# Editing a nanobody against the flagellar assembly factor FliW

A glutamate stood on a loop of FliW, a flagellar assembly factor from an unclassified Oribacterium, and met residues from both CDR1 and CDR3 of the starting nanobody. Beside it lay a strand rich in hydrophobic side chains.

The target, possibly one domain of the protein: MELQTKDYGSIEYEEEDLFFFPDGLFGFPEIKHFLPLCLNEQEDSTMLLLHGVENPSIAFVVLDPFSIEPNYAPRLTPEELGYLGAGSEAELSYYVTCALKNDYLDNTVNLKCPLVMNPANRRCMQVIMEDSPYDYRKSLREFASIGEE

The starting nanobody: QVQLQESGGGLVAAGGSLRLSCAASGNTDGIGYMGWYRQAPGKERELVASINFILPPNYADSVKGRFTISRDNAKNTVYLAMASLKPEDTAVYYCAALDLRLRLLSKYRGGAIDYWGQGTQVTVSS

Predicted complex (target, then binder):
Amino acid sequence: MELQTKDYGSIEYEEEDLFFFPDGLFGFPEIKHFLPLCLNEQEDSTMLLLHGVENPSIAFVVLDPFSIEPNYAPRLTPEELGYLGAGSEAELSYYVTCALKNDYLDNTVNLKCPLVMNPANRRCMQVIMEDSPYDYRKSLREFASIGEE
Amino acid sequence: QVQLQESGGGLVAAGGSLRLSCAASGNTDGIGYMGWYRQAPGKERELVASINFILPPNYADSVKGRFTISRDNAKNTVYLAMASLKPEDTAVYYCAALDLRLRLLSKYRGGAIDYWGQGTQVTVSS
């Protein structure tokens, strides 16, 4: 299979390479399959570009929230665990969308609505941490792990 | 196919400054991450500094506060401003880049650099 990117050519992939969001993302319910590309040299799910397969012009930068906020404490309902086919939250991987600004310290992350992925089946959903103190748009300069050069 | 060309190395006295440049050419549309590595004689190649447009620049502890990585508005040229140079900074400095077209998560194994430059010698005399 081949994904035609807007800006940097085509990428060959197999179905097992995809993240599957049966209900898409908030605002994008029609885009159910995403192709993840690694953005950094480290070992490696800390920073990804997710390309929408149904619409390759749609892509999201996502970050591993634990890499910037070690105390991040997402909680899922039993229904959400069941949807993902997981027995516990420890089986799951978390990503947060990053909105890009002109200055990378002004980039914001959505800690309130993480993307949650079960690595065993690559089944994913976006959730809302309704009772959490987390922000929809927290700038990178606000994190202790980032604010010092 | 991407080519990386370093420039700006040389001999400098301790406490001095140098500015390295690295230009990427060829099919560069997928290049987002760029970085500087160095290798001293008898040592392994090590990360010095790296930059992308998502997170702040990353620096090795040994160069924090003395070195600054920056990126040209043309986004395919990266610089390393080196100040307060020490004899232990003596090394061959290599430019490195990652290519998004090669980086499917399912097939990617961490630590690999997709493109290297030929290197530029920096020598700091005491």
């Amino acid at each position: 299979m081949e994904l035609q990117t807007k800006d940097y050519g085509s990428i060959e992939y197999e179905e097992e390479d995809l993240f599957f969001f049966p209900d898409g993302l908030f605002g994008f319910p029609e885009i159910k399959h995403f192709l993840p590309l690694c953005l950094n040299e480290q070992e490696d799910s800390t920073m990804l570009l997710l390309h929408g397969v149904e619409n390759p012009s749609i892509a999201f930068v996502v970050l591993d929230p634990f890499s910037i906020e070690p105390n991040y404490a997402p909680r899922l309902t039993p229904e959400e665990l069941g949807y993902l086919g997981a027995g516990s939250e420890a089986e799951l991987s978390y990503y947060v969308t990053c909105a890009l600004k002109n200055d990378y310290l002004d980039n914001t992350v959505n800690l309130k609505c993480p993307l949650v992925m079960n690595p065993a089946n690559r089944r994913c959903m976006q959730v809302i941490m309704e009772d959490s103190p987390y922000d929809y748009r927290k700038s990178l300069r606000e994190f202790a792990s980032i604010g010092e050069e | 196919q991407v080519q990386l060309q370093e420039s700006g190395g040389g001999l400098v006295a301790a406490g001095g400054s140098l500015r390295l440049s690295c230009a990427a050419s060829g099919n560069t549309d997928g290049i987002g991450y760029m970085g500087w590595y160095r290798q001293a004689p008898g040592k392994e190649r090590e990360l010095v500094a790296s930059i992308n447009f998502i997170l702040p620049p990353n620096y090795a502890d040994s160069v924090k506060g003395r070195f600054t990585i920056s990126r040209d508005n043309a986004k395919n040229t990266v610089y390393l401003a080196m100040a307060s140079l020490k004899p232990e900074d003596t090394a061959v400095y290599y430019c490195a880049a990652l290519d998004l077209r090669l980086r499917l998560l399912s097939k990617y194994r961490g630590g690999a650099i997709d493109y290297w430059g030929q290197g530029t010698q920096v020598t700091v005399s005491s």

All structures and binding effects described here came from computer prediction, with none measured at the bench. Residues are numbered sequentially along each chain, without an antibody numbering scheme.

At the outset, CDR3 made backbone hydrogen bonds with the target's Pro36 and Cys38, CDR2 covered its Met47 and Tyr104, and CDR1 reached its Tyr8 and that glutamate, Glu41. Each step edited the nanobody and was judged against the incumbent, the best design up to that point.

## Around the target's Glu41 and Asp17

Step 1 put leucine in place of Tyr33 in CDR1, with asparagine in place of Leu104 and methionine in place of Tyr108 in CDR3. The predicted effect was strongly positive. Leu104 had rested against the target's Ile11, Tyr13, Leu35 and Leu37, whereas asparagine hydrogen-bonded to its Asp17 and Glu12 backbone. Both tyrosines' hydrogen bonds disappeared, though Met108 still touched the target's Cys38. The binder's Ser50 now bonded to the target's Glu41, and its Lys107 formed a salt bridge with the target's Glu14. The new polar pairings may have outweighed the losses, but no edit was isolated. All three entered the incumbent.

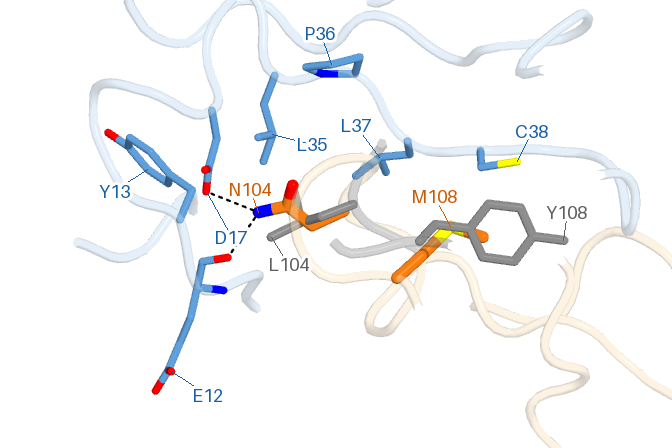
Asparagine in place of Leu104 and methionine in place of Tyr108 near the target's Glu12, Asp17 and Cys38, with old side chains gray, new ones orange and target residues blue. Each close-up shows one of several predicted models, with close polar atoms joined by dashes; the text counts only contacts that most of the models share.

Step 2, valine in place of Leu33 and isoleucine in place of Leu98, was predicted to impair binding severely. Position 33 stayed marginal. Leu98 in CDR3 had lain against the target's Asn40 and Glu41, but isoleucine retained only Glu41. Side chains that branch next to the backbone may have fitted this loop poorly, although the contact changes were small for such a drop.

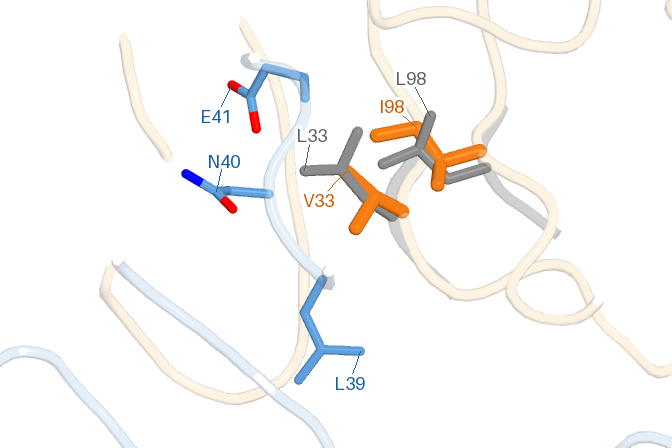
Isoleucine in place of Leu98 and valine in place of Leu33 beside the target's Leu39, Asn40 and Glu41.

## CDR1 and CDR2 at the target's Tyr8 and Met47

Step 3 introduced isoleucine in place of Asp29, phenylalanine in place of Asn52 and glycine in place of Pro56. The predicted effect was strongly negative. Phe52 reached the target's Leu39, but Ile29 only grazed Tyr8, which aspartate had contacted well. Pro56 had nestled against the target's Tyr104 and Ile146, and glycine left just a faint touch on Tyr104. Removing proline's ring probably cost both surface contact and loop rigidity.

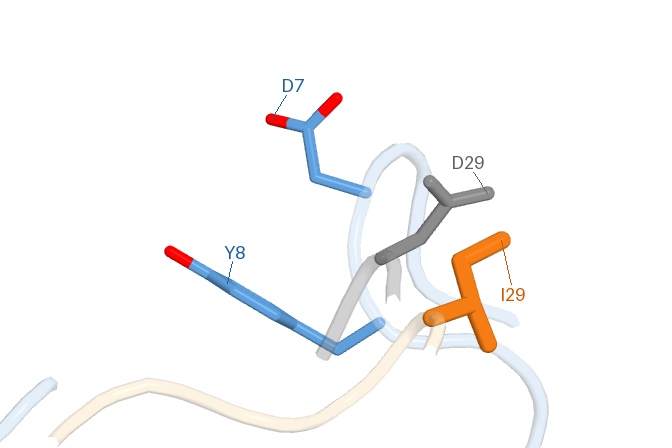
Isoleucine in place of Asp29 near the target's Asp7 and Tyr8.

In step 4, glutamate in place of Asp29, phenylalanine in place of Leu33 and methionine in place of Leu55 were together predicted to be neutral. Glu29 preserved the contact with the target's Tyr8. Phe33 leaned on the target's Glu41, which lost its bond to the binder's Ser50. Met55 kept the target's Met47 and exchanged Leu140 for Ile146, one hydrophobic neighbor for another. The incumbent stayed.

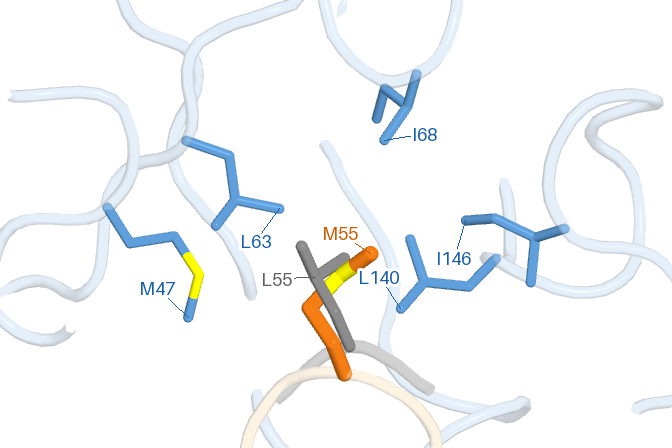
Methionine in place of Leu55 among the target's Met47, Leu140 and Ile146.

## The target's Leu37–Glu41 stretch and its flanks

Step 5 placed arginine in place of Ser50 and arginine in place of Leu100, a pair predicted to be highly deleterious. Arg50 turned a hydrogen bond with the target's Glu41 into a salt bridge. Arg100 kept the target's Tyr8 and added Leu39, but brought a charge into largely nonpolar surroundings. The cost of stripping water from that charge may have exceeded any gain.

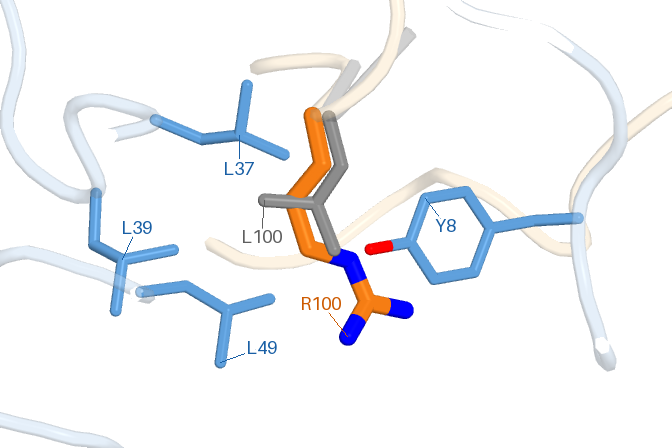
Arginine in place of Leu100 near the target's Tyr8, Leu37 and Leu39.

Step 6 combined alanine in place of Gly30, alanine in place of Ser106 and leucine in place of Ile113, with essentially no predicted effect. Ala30 and Leu113 firmed up faint contacts with the target's Tyr8 and Glu41, respectively, and Ala106 lay against its Asp17 as serine had. Meanwhile the binder's Arg103 lost hydrogen bonds to the backbone of the target's Cys38 and Asn40. Gains and losses perhaps canceled, and the edits were left behind.

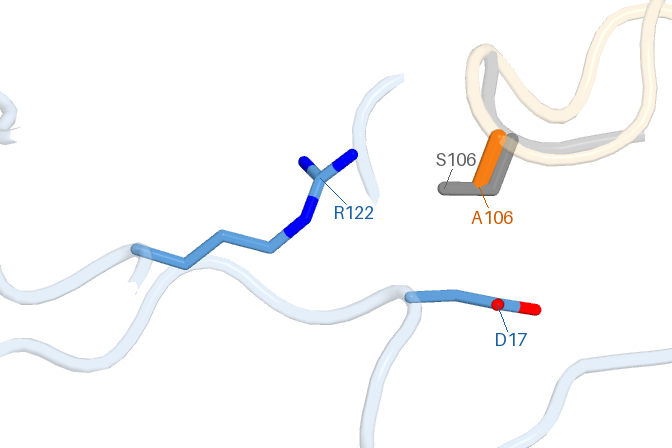
Alanine in place of Ser106 beside the target's Asp17 and Arg122.

With tyrosine in place of Asn52 and aspartate in place of Gly111, step 7 was predicted to impair binding greatly. Tyr52 was bulkier than asparagine yet merely brushed the target. Asp111 turned a marginal position into one that touched the target's Gln42 and bonded to its Glu43 backbone. However, it placed a negative charge near the target's Glu41 and Glu43, a plausible liability, and the binder's Ser50 lost its bond to Glu41.

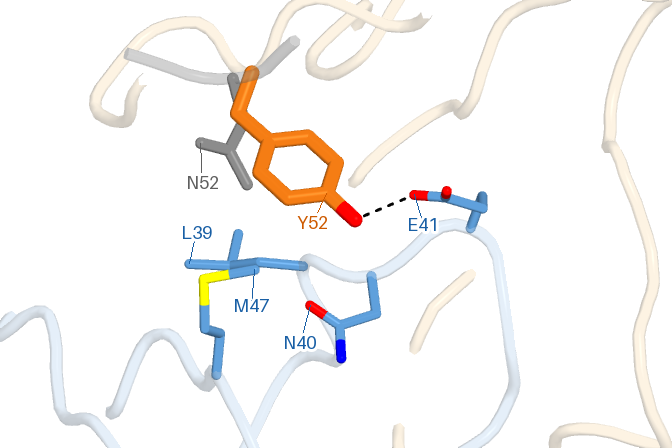
Tyrosine in place of Asn52 near the target's Leu39, Asn40, Glu41 and Met47.

For step 8, phenylalanine in place of Gly30 and serine in place of Leu100, the predicted effect was sharply negative. Phe30 found the target's Thr5 and Leu49, but Ser100 gave up leucine's contact with Tyr8 and only skimmed the neighboring strand. The binder's Asp29 also came close to the target's like-charged Asp7. Lost hydrophobic bulk and charge repulsion could both have contributed.

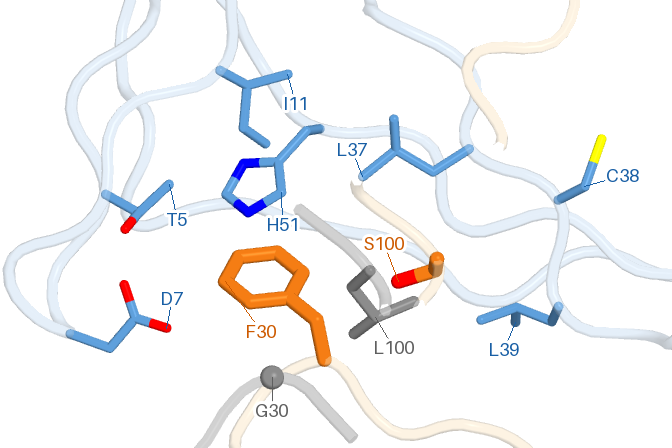
Serine in place of Leu100 and phenylalanine in place of Gly30, with the target's Thr5, Asp7, Leu37 and Leu39.

## CDR2 on the target's Met47 patch

Step 9 brought proline in place of Leu55 and glycine in place of Leu98. It was predicted to be very deleterious. Pro55 abandoned the target's Met47 and Leu140, scarcely reaching Tyr104, and Gly98 held no lasting contact where leucine had met the target's Asn40 and Glu41. The binder's Ile54 also lost its backbone hydrogen bond to the target's Asn107, suggesting that a third consecutive proline had distorted CDR2.

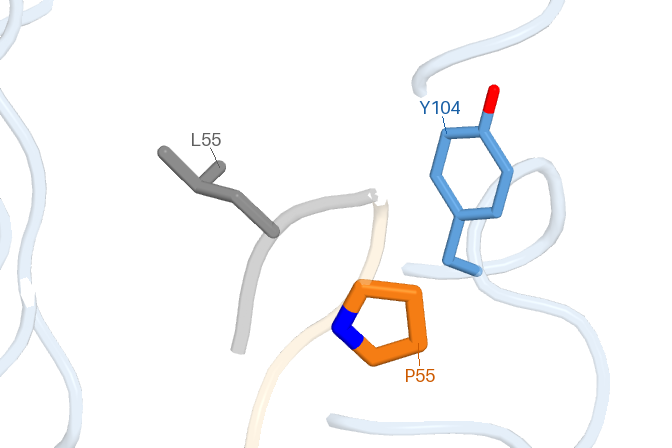
Proline in place of Leu55 near the target's Tyr104, with the old binder overlaid on the new pose.

Threonine in place of Asn52, valine in place of Leu55 and tyrosine in place of Ser106 made up step 10, which was predicted to be neutral. Thr52 remained peripheral. Val55 kept the target's Met47 and traded Leu140 for Leu63. Tyr106 extended beyond the target's Asp17 to Phe19, Pro36 and Arg122, yet the broader footprint brought no net gain, and the incumbent was unchanged.

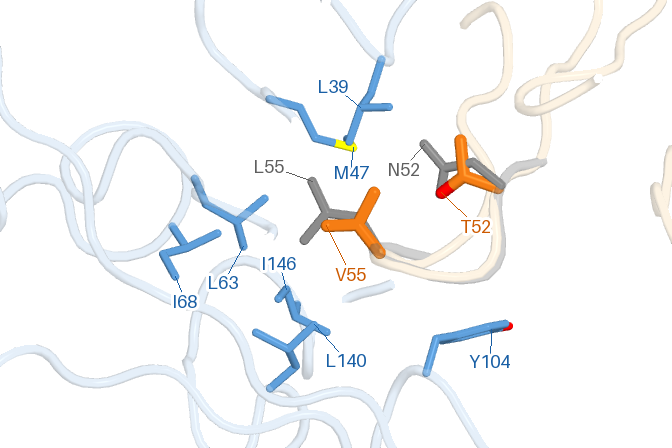
Valine in place of Leu55 and threonine in place of Asn52 near the target's Leu39, Met47, Leu63 and Leu140.

## From the target's Asp17 and Pro36 to its Tyr104

Step 11 tried methionine in place of Asn104 and valine in place of Leu105, and was predicted to impair binding substantially. Met104 reached the target's Tyr13, Leu35 and Leu37 but forfeited the hydrogen bonds to Glu12 and Asp17. Val105 kept its backbone bond with the target's Pro36 while falling short of Ser45 and Leu48. The binder's Lys107 also lost its salt bridge with the target's Glu14. Added hydrophobic contact apparently could not cover these losses.

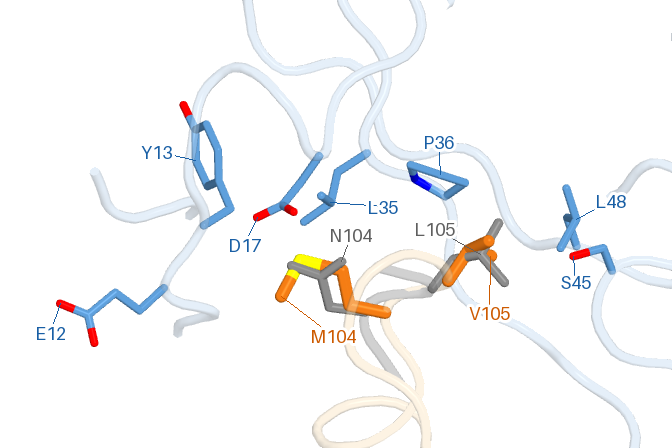
Methionine in place of Asn104 and valine in place of Leu105 near the target's Glu12, Asp17, Pro36 and Leu48.

Step 12, leucine in place of Asn52 and arginine in place of Lys107, was predicted to improve binding. Where asparagine had hardly met the target's Met47, leucine settled against both Met47 and Leu39. Arg107 rested on the target's Asp17 without lysine's salt bridges to Glu14 and Asp17. The binder's Pro56 and Leu100 also gained the target's Glu149 and Leu37, respectively. A closer hydrophobic fit was the likelier explanation, though neither edit was tested alone. Both joined the incumbent.

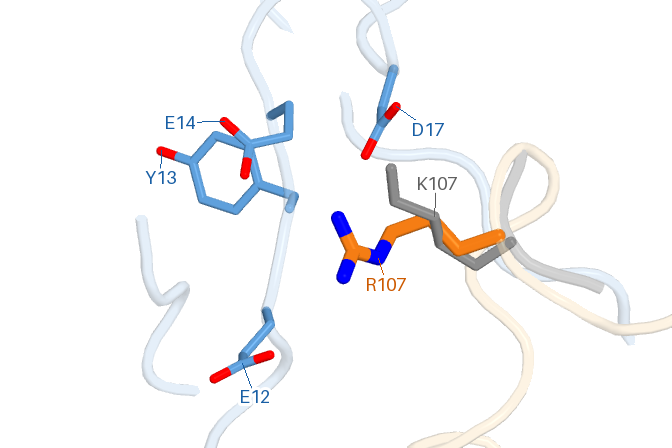
Arginine in place of Lys107 beside the target's Glu14 and Asp17.

Step 13 used phenylalanine in place of Leu52, tryptophan in place of Leu100 and asparagine in place of Leu105. The predicted effect was heavily negative. The model could not place this nanobody reliably, so no new contacts could be read. All three leucines had occupied hydrophobic sites, which larger rings might have crowded and an amide might have suited poorly.

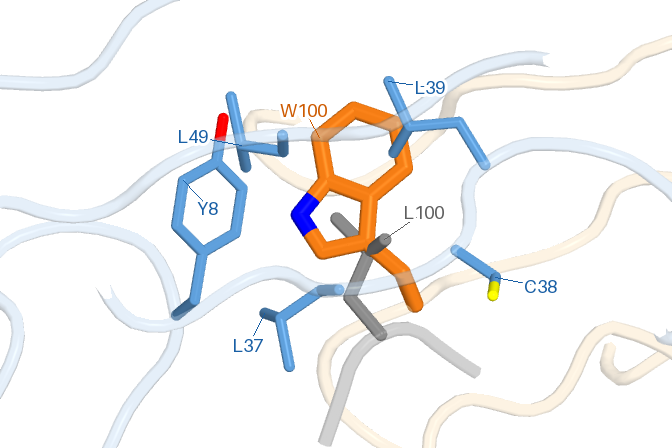
Tryptophan in place of Leu100, with the target's Tyr8, Leu37 and Leu39.

In step 14, arginine in place of Asn58, proline in place of Asn104 and phenylalanine in place of Leu105 were predicted to be deleterious. Arg58 gave a previously unengaged position a salt bridge with the target's Glu41, and Phe105 added the target's Phe19 and Cys38 to leucine's contacts. Pro104 touched the target's Asp17 and Leu37 but could not donate asparagine's hydrogen bonds, a possible source of the decline.

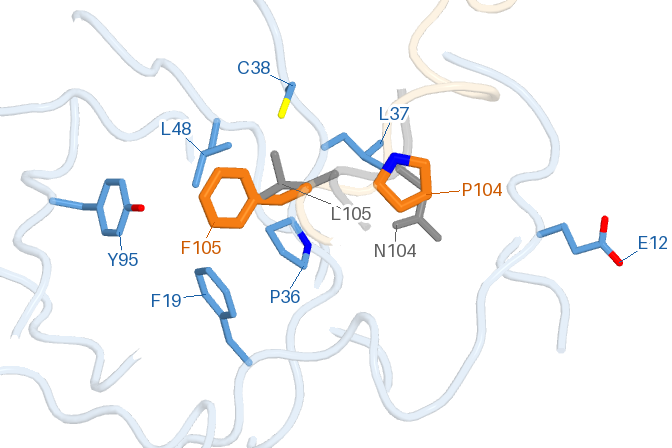
Phenylalanine in place of Leu105 and proline in place of Asn104 near the target's Glu12, Phe19, Pro36 and Leu37.

Step 15 paired alanine in place of Gly30 with leucine in place of Pro56 and was predicted to impair binding severely. Ala30 again met the target's Tyr8. Leu56 kept the target's Tyr104 but lost Ile146 and Glu149, while the binder's Ile54 came away from the target's Met47, Val61 and Leu63. Since Ala30 had appeared in a neutral step, suspicion fell on losing the proline, which may have held CDR2 in shape.

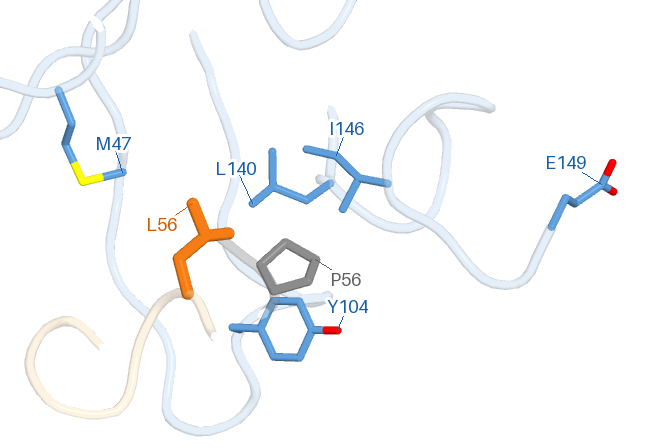
Leucine in place of Pro56 near the target's Tyr104, Ile146 and Glu149.

## The whole interface

The best design came from step 12 and carried Leu33, Leu52, Asn104, Arg107 and Met108. It was predicted to bind far better than the starting nanobody, with a confidently modelled interface.

Its sequence: QVQLQESGGGLVAAGGSLRLSCAASGNTDGIGLMGWYRQAPGKERELVASILFILPPNYADSVKGRFTISRDNAKNTVYLAMASLKPEDTAVYYCAALDLRLRNLSRMRGGAIDYWGQGTQVTVSS

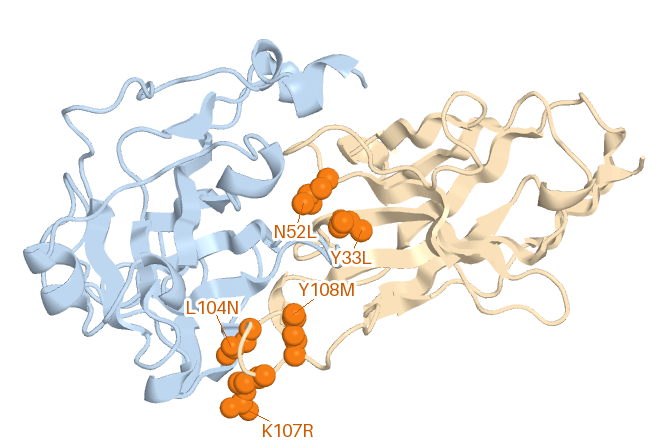
The final complex, with FliW pale blue, the nanobody pale orange and side chains that differ from the start as orange spheres.

Although edits always came in groups, the predictions favored a consistent pattern. In CDR3, they preferred a backbone paired with the target's Pro36 and Cys38, Leu105 reaching the target's Leu48, and Leu100 against its Tyr8 and Leu37. They also favored Leu98 beside the target's Asn40, and a hydrogen-bonding Asn104 facing its Glu12 and Asp17.

In CDR2, they favored aliphatic side chains at 52 and 54 around the target's Met47, and Pro56 against its Tyr104 and Ile146. Position 55 tolerated leucine, methionine or valine, and position 106 accepted small or large residues.

The predictions argued against aromatic rings at binder position 52, proline at 55, acid at 111, and replacing Pro56, Leu98, Leu100, Asn104 or Leu105 with the alternatives tried. Neither design that added a salt bridge to the target's Glu41 came out ahead, so the modelled preference was for snug hydrophobic contact and well-placed hydrogen bonds over added charge.